# Designing a minibinder for acireductone dioxygenase

The target is acireductone dioxygenase from Nostoc sp.

Target sequence: MATLLLEDGTIESNLDEIVRELAPLGIYLKHYDPGTSILFPHLLTQDALTDKEKCHIVDLHNSVFEFIQQENGYLWCDLLNVHPGSPNLQTLIATYAQYHTHTAPEALYVLAGEMIFGFVKPDGSQVQLLVQSQDYLHIPSGVEHWCSLTASLNFKAVRYFTAADGWVPNYTGTRLNDSLNK

Starting binder sequence: RFYPKEASDLVVGALLRIIDFYIAIGSREDARRVLEALLEYAEREGDEENARRARELLEKRFN

In silico complex, binder last:
Amino acid sequence: MATLLLEDGTIESNLDEIVRELAPLGIYLKHYDPGTSILFPHLLTQDALTDKEKCHIVDLHNSVFEFIQQENGYLWCDLLNVHPGSPNLQTLIATYAQYHTHTAPEALYVLAGEMIFGFVKPDGSQVQLLVQSQDYLHIPSGVEHWCSLTASLNFKAVRYFTAADGWVPNYTGTRLNDSLNK
Amino acid sequence: RFYPKEASDLVVGALLRIIDFYIAIGSREDARRVLEALLEYAEREGDEENARRARELLEKRFN
């Protein structure tokens, strides 16, 4: 289940409340169980996946893609598989860990692991959203955000694209809040 | 396979932000889990500086 941390330390874990809080940004957050978890449990715990294993996982989640494609015009999808041995781990972290926008929407369905996203609300406050397994997140084009890797450096998600070149970041220069801990 | 030290610093920085999130939401056990994962990563990469930082944080913040 997703968890939202507001700048004032308020914690929100009710999905409807999180959606209402993020609605001014046009962000969609849904929780969807496709009923497939018993079909491939070993594949979700593997670090590396073959191309055939990736295709199998994506095919099992066609119901998610078909729902999203009908609603949001997504053209294609892939499987993001991040693990400690990933050859592009540094690049993924460096690319997305500072505030940026995309000219295309960012959409993903989490299969395993977790990721934290940061957003700037219209009042200028910064919030953090934890997404986990069975969470679907949609970030509209032009919405400022960052994301950070999971605790185990393991994250599996189906990504949905409206453009052939993926999610090119345009960095905004907004600074991350450093005030949440003592 | 080993990454350069500057790559390790970026990964460690990302993990520290997740630790801060878990501390902020009161999930002390999840914060410790992430810090232990950070230590394992630094040790696997041969990053003694960040491994030392992680061990010190475990001792100071988590006993």

Every structure and binding outcome here is a computed prediction, untested by experiment.

## Round 1: V11W + R17Y

On the binder's first helix, Val11 rests against target Leu89 and Ile93, and Arg17 against target Trp146 and Leu176. Does V11W + R17Y improve predicted binding, or is it a liability?

Result: It's a predicted liability, so the starting design remains the baseline. The variant has no reliable placement on the target. Rigid rings may fit poorly where a small side chain and a flexible one sit, but either change could be responsible.

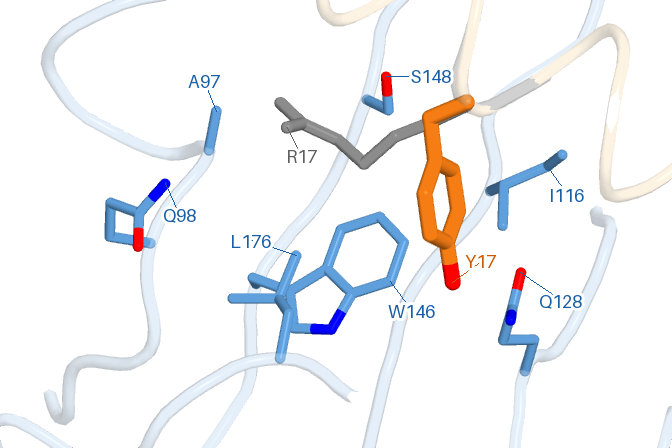
R17Y near target Trp146 and Leu176, overlaid on the earlier pose, with the old side chain gray, the new one orange and target residues blue. Throughout, dashed lines are the polar contacts of just the one model drawn; the text follows the consensus of the predictions, so the two can differ.

## Round 2: Y3W + I25S

Binder Tyr3, in a loop, grazes target Gly85, while Ile25 on the first helix meets target Ile11. Would the Y3W + I25S variant be expected to bind more weakly than the baseline, or more strongly?

Result: More weakly, most likely, and both changes are dropped. The model cannot dock it with confidence. Serine is a poor partner for a hydrophobic isoleucine, though the larger ring at position 3 may also matter.

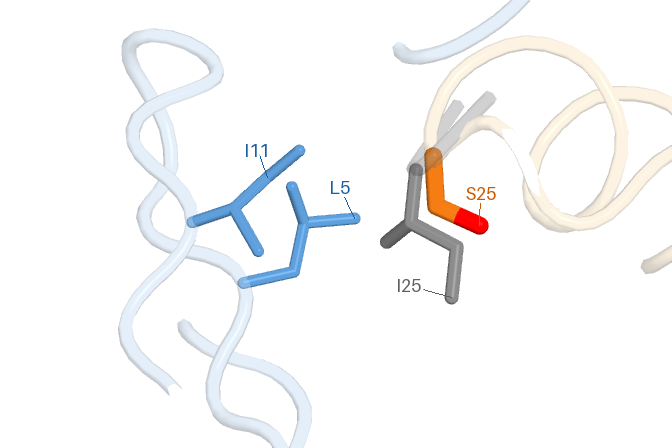
I25S beside target Leu5 and Ile11, overlaid on the earlier pose.

## Round 3: F21E + R44L

Binder Phe21 lies across target Leu5, Ile116, Gln128 and Leu130. Arg44, on the second helix, hydrogen-bonds to the backbone of target Pro84. Does F21E + R44L cost any predicted binding?

Result: Yes, predicted binding is lost, and the baseline stands. No dependable pose emerges. Putting a negative charge on a largely hydrophobic strand surface is the likelier cause, although leucine also gives up the arginine's hydrogen bond.

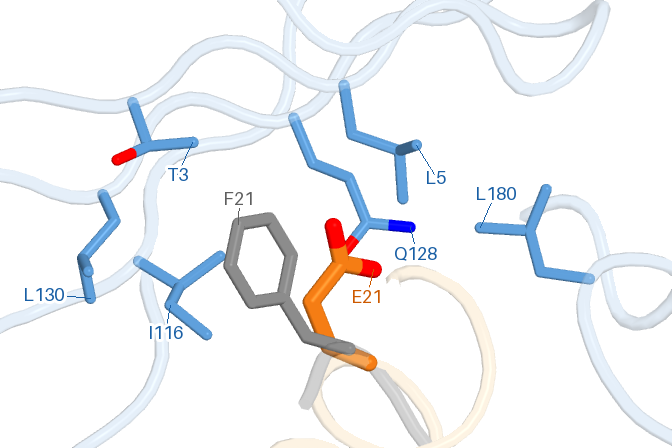
F21E among target Leu5, Ile116, Gln128 and Leu130, overlaid on the earlier pose.

## Round 4: G13L + R44V

Gly13, in the binder's first helix, has no lasting contact with the target, and Arg44 bonds to the backbone of target Pro84. What does G13L + R44V do to modelled binding?

Result: It strengthens modelled binding, and the variant becomes the baseline. Neither new residue touches the target consistently, though binder Leu15 picks up target Ser152. The contacts explain little. Leucine favors a helix more than glycine does, so it may steady the binding face. The Pro84 bond appears dispensable, which points further toward F21E in round 3.

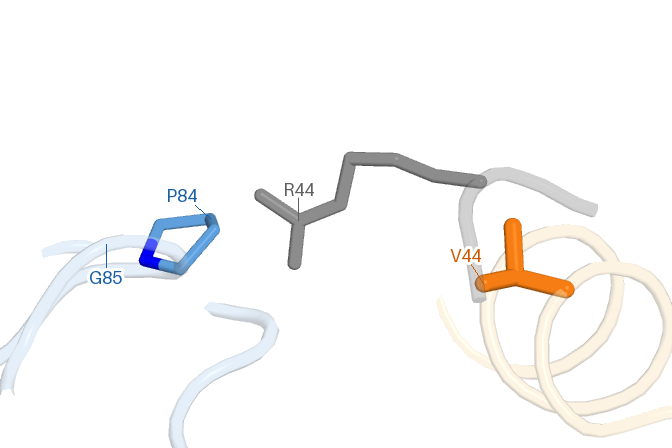
R44V near target Pro84 and Gly85.

## Round 5: L15F + A24F + L57Y

Binder Leu15 contacts target Thr150, Ser152 and Leu153, and Ala24 contacts target Leu5. Leu57, on the third helix, has no regular target partner. Is the L15F + A24F + L57Y variant predicted to bind more strongly?

Result: No, it appears to bind far more weakly and is set aside. Its position on the target is uncertain. The added rings may crowd the interface or the binder's own core.

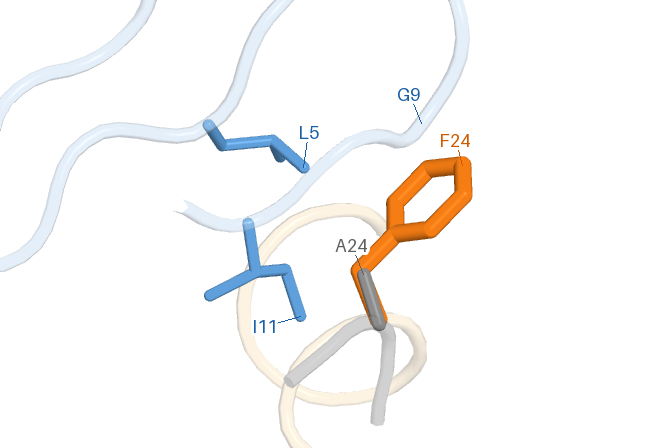
A24F near target Leu5, Gly9 and Ile11.

## Round 6: A7L + A37N

Binder Ala7 sits against Gln90 in a target helix, and Ala37, on the second helix, brushes target Ser152 and Leu153. Is the A7L + A37N variant predicted to be an improvement on the baseline?

Result: No, a large step backward, so the baseline stays. There is no trustworthy pose to interpret. Asparagine suits helices less well than alanine, and leucine needs more room, but the pair cannot be separated here.

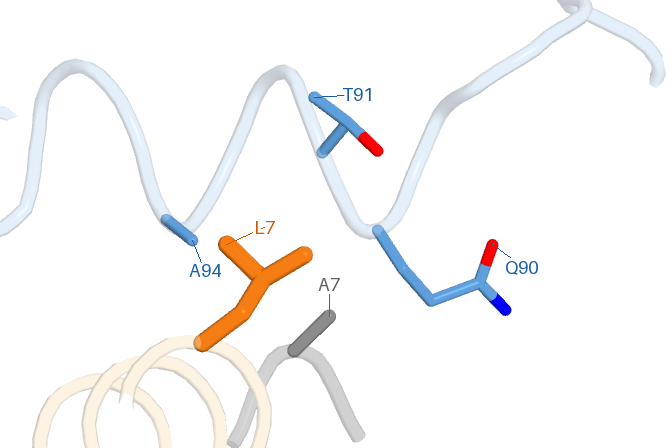
A7L near target Gln90, Thr91 and Ala94.

## Round 7: A7L + R17Q + Y22F + A24R

Along the binder's first helix, Ala7 touches target Gln90, Arg17 lies on target Trp146 and Leu176, Tyr22 hydrogen-bonds to target Glu114, and Ala24 meets target Leu5. Does A7L + R17Q + Y22F + A24R help predicted binding, or hurt it?

Result: It greatly improves predicted binding, and all four changes enter the baseline. The pose shifts, with Leu7 still on target Gln90. Gln17 keeps the arginine's packing and bonds to the backbone of target Asn177. Phe22, lacking a hydroxyl, settles on target Ile116 and Thr150. Arg24 retains target Leu5 and bonds to the backbone of target Leu6 and Glu7.

These gains plausibly outweigh the lost bonds to target Glu114, including a salt bridge from binder Arg33. No single change can take the credit, but A7L is evidently tolerable in this company.

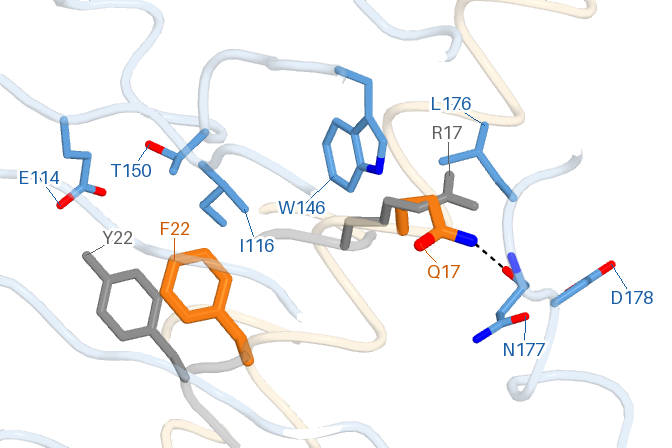
R17Q and Y22F with target Glu114, Ile116, Trp146, Thr150 and Asn177.

## Round 8: L10G + I19A + I25V

On the binder's first helix, Leu10 contacts target Ala94 and Gln98, Ile19 contacts target Leu180, and Ile25 contacts target Leu5 and Ile11. Would L10G + I19A + I25V be expected to bind more weakly than the baseline, or more strongly?

Result: More strongly, most likely, and this becomes the baseline. Gly10 and Ala19 only skim the target, while Val25 keeps hydrophobic contact with target Ile11. Binder Val11 gains target Ala94, and binder Leu13 gains target Arg175 and Asp178, although binder Phe2 and Leu7 lose contacts. Trimming bulk may let the helix seat better along the target.

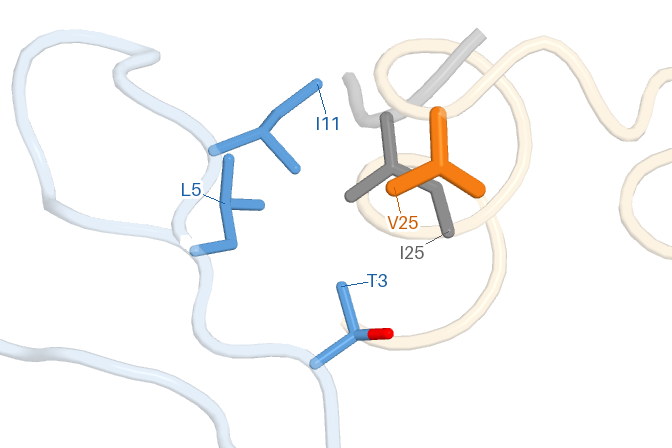
I25V beside target Thr3, Leu5 and Ile11.

## Round 9: Y3F + Q17I + F21V + L57F

Binder Tyr3 now packs along the target helix and hydrogen-bonds to its Thr91. Gln17 bonds to target Gln128 and the Asn177 backbone, Phe21 covers the patch around target Ile116, and Leu57 touches target Leu180. Does Y3F + Q17I + F21V + L57F cost any predicted binding?

Result: Yes, a great deal, and the baseline is kept. The model finds no convincing placement. Removing the polar groups at positions 3 and 17 while shrinking position 21 probably weakens several anchors at once.

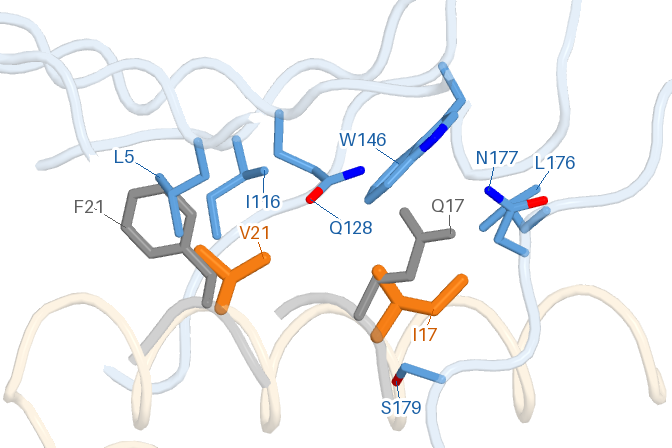
Q17I and F21V with target Leu5, Ile116, Gln128, Trp146 and Asn177.

## Round 10: L16Y + Q17R + A19I + R61Y

Binder Leu16, Ala19 and Arg61 lightly touch the target's C-terminal loop around Leu180, and Gln17 bonds to target Gln128 and Asn177. What does L16Y + Q17R + A19I + R61Y do to modelled binding?

Result: It weakens modelled binding sharply, and nothing is carried forward. Tyr16 and Ile19 press on target Leu180, which Tyr61 only grazes. Arg17 bonds to target Ser179 but no longer to Asn177. Binder Ile23 loses target Leu180, and binder Arg53 loses its bond to the Ser179 backbone. The extra bulk may displace the loop from its existing partners.

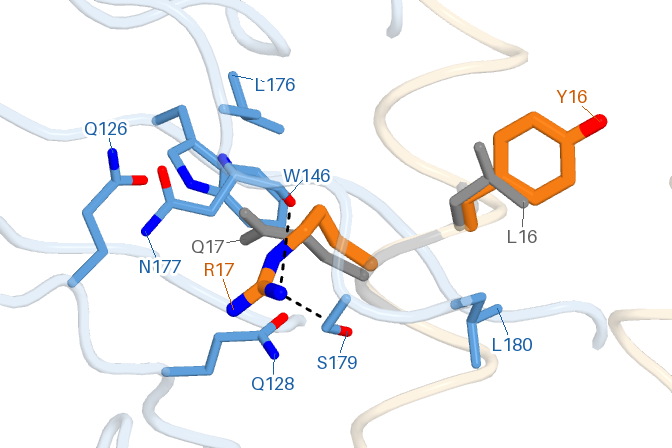
Q17R and L16Y with target Gln128, Trp146, Asn177, Ser179 and Leu180.

## Round 11: L7E + L13F + D20I + R24M

Binder Leu7 meets target Tyr171, and Leu13 spans target Arg175, Leu176 and Asp178. Asp20 lies against target Ser179 and Leu180, and Arg24 against target Leu5 and Gly9. Is the L7E + L13F + D20I + R24M variant predicted to bind more strongly?

Result: No, it appears far weaker and is discarded. Ile20 and Met24 keep the old partners, but Glu7 moves to target Ala94 and Phe13 holds only target Leu176. Binder Arg53 also loses target Ser179 and Asn181. A looser grip on the C-terminal loop is a plausible cause.

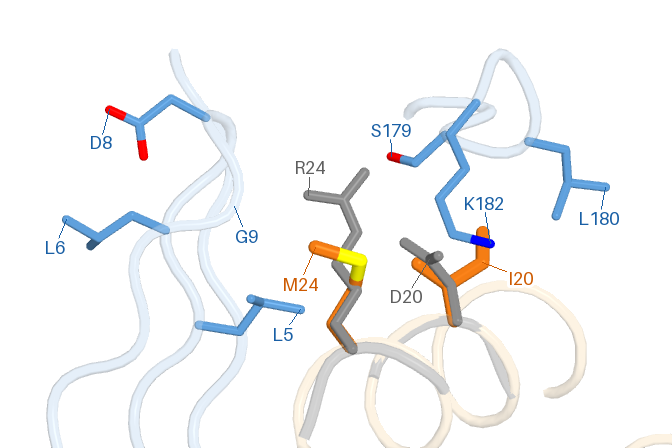
R24M and D20I with target Leu5, Gly9, Ser179 and Leu180.

## Round 12: A14S + L16Y + I23L

Binder Ala14 sits against target Trp146, Leu16 skims the target's C-terminal loop, and Ile23 contacts target Leu180. Is A14S + L16Y + I23L predicted to improve on the baseline?

Result: No, a step backward, and the baseline holds. Ser14 hydrogen-bonds to target Ser148, Tyr16 remains marginal, and Leu23 keeps target Leu180. The pose shifts, and binder Leu13 loses target Arg175 and Leu176. The new hydrogen bond may not repay the nonpolar packing given up.

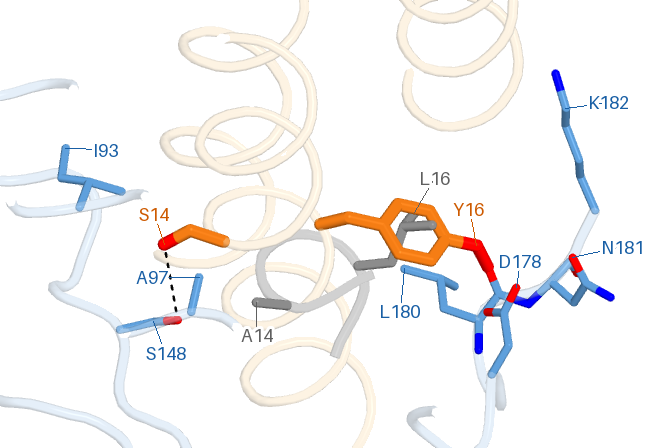
A14S and L16Y with target Ser148, Asp178, Leu180 and Asn181.

## Round 13: L16Y + I18A + A37N

Binder Leu16 brushes the target loop around Leu180, Ile18 rests on target Ile116 and Trp146, and Ala37 makes no lasting target contact. Does L16Y + I18A + A37N improve predicted binding, or is it a liability?

Result: Neither; it's predicted to be neutral, and the baseline is retained. Tyr16 and Ala18 make only glancing contacts, while Asn37 bonds to the backbone of target Ala151. In a shifted pose, binder Leu7 and Val11 gain target Gln90, and binder Leu13 loses target Arg175 and Asp178. Gains may offset losses. Neither L16Y nor A37N, then, is harmful in every setting.

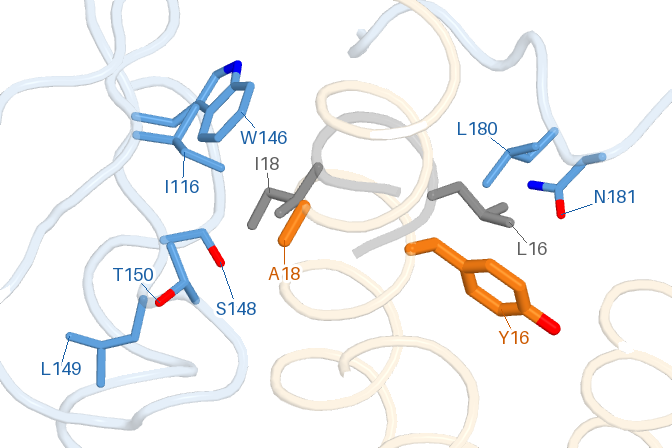
I18A and L16Y with target Ile116, Trp146, Ser148 and Leu180.

## Round 14: F21H + V34Q + R53Q + R61E

Binder Phe21 covers target Thr3, Leu5, Ile116, Gln128 and Leu130. On the third helix, Arg53 forms a salt bridge with target Asp178. Val34 grazes target Ala151, and Arg61 grazes target Leu180 and Lys182. Would F21H + V34Q + R53Q + R61E be expected to bind more weakly than the baseline, or more strongly?

Result: Far more weakly, most likely, so the baseline stands. The binder adopts a different pose, with His21 on target Ala97, Trp146 and Leu176, and Gln34 on target Thr150 and Ala151. Gln53 and Glu61 make no sustained contact. Losing both the hydrophobic ring and the salt bridge probably unseats the binder.

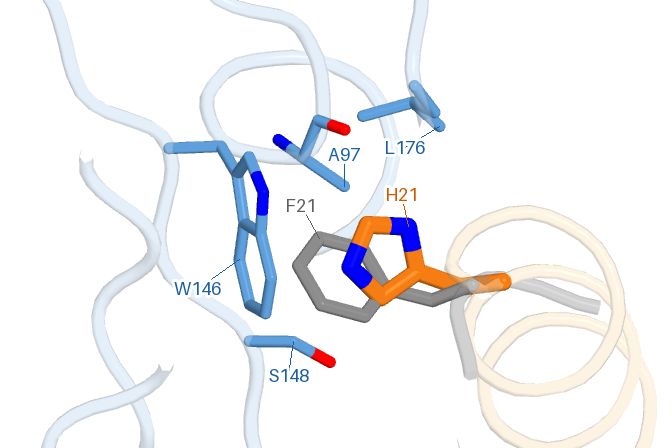
F21H near target Ala97, Trp146 and Leu176, with the old binder overlaid on the new pose.

## Round 15: Q17H + D20F + R33T

Binder Gln17 bonds to target Gln128 and Asn177, Asp20 adjoins target Ser179 and Leu180, and Arg33 just reaches target Ala151. Does Q17H + D20F + R33T cost any predicted binding?

Result: Yes, much is lost, and the changes are dropped. His17 keeps the Asn177 bond but not the one to Gln128. Phe20 lies on target Leu180 and Asn181, and Thr33 on target Ala151. Binder Leu13 loses target Arg175 and Asp178, and binder Ile23 loses target Leu180, suggesting that the new rings disturb the loop's fit.

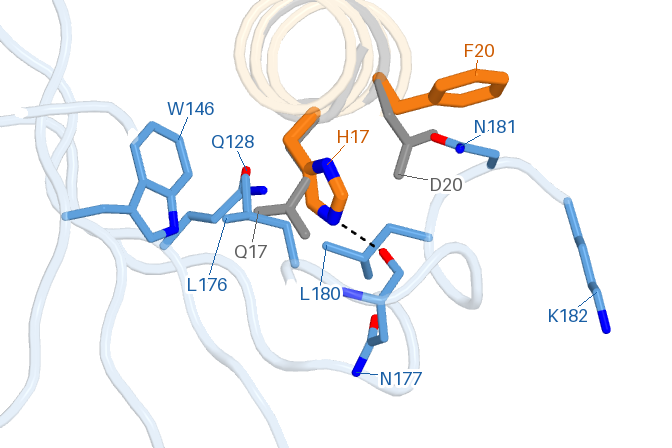
Q17H and D20F with target Gln128, Asn177, Leu180 and Asn181.

## What the target wants from a binder

The best design comes from round 8 and carries A7L + L10G + G13L + R17Q + I19A + Y22F + A24R + I25V + R44V. It has a confidently modelled interface and is predicted to bind far better than the start.

Final binder sequence: RFYPKELSDGVVLALLQIADFFIRVGSREDARRVLEALLEYAEVEGDEENARRARELLEKRFN

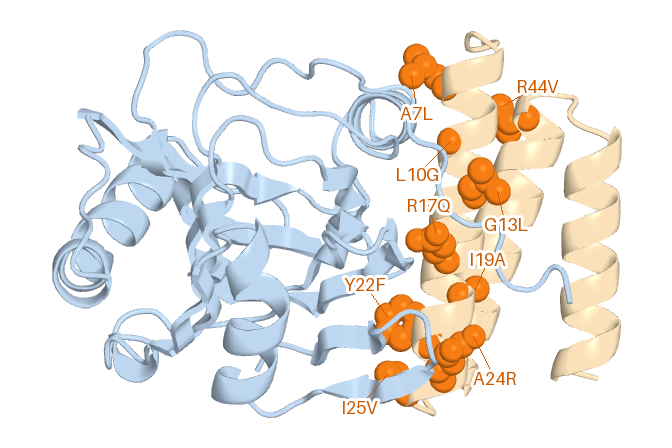
The final complex, with the target pale blue, the binder pale orange and side chains that differ from the start as orange spheres.

Because changes always come in groups, each preference is an inference. The predictions favor a first helix that lays nonpolar side chains on the target's strands: Phe21 on the patch of Leu5, Ile116 and Leu130, Phe22 on Ile116 and Thr150, Ala14 on Trp146, and Val25 on Ile11. Binder Arg24 flanks this patch, and Ile18 contributes but may be replaceable. At the other end, binder Tyr3 and Val11 hold the target helix around Ala94.

They also favor glutamine at binder position 17, which packs against target Trp146 while bonding to Gln128 and the Asn177 backbone. The target's C-terminal loop suits aliphatic residues at binder positions 13, 23 and 57, with Arg53 pairing with target Asp178. Small residues at 10 and 19 appear to leave useful room.

The predictions argue against a smaller or more polar residue at 21, against replacing Gln17, and against bulk that disturbs the loop's contacts.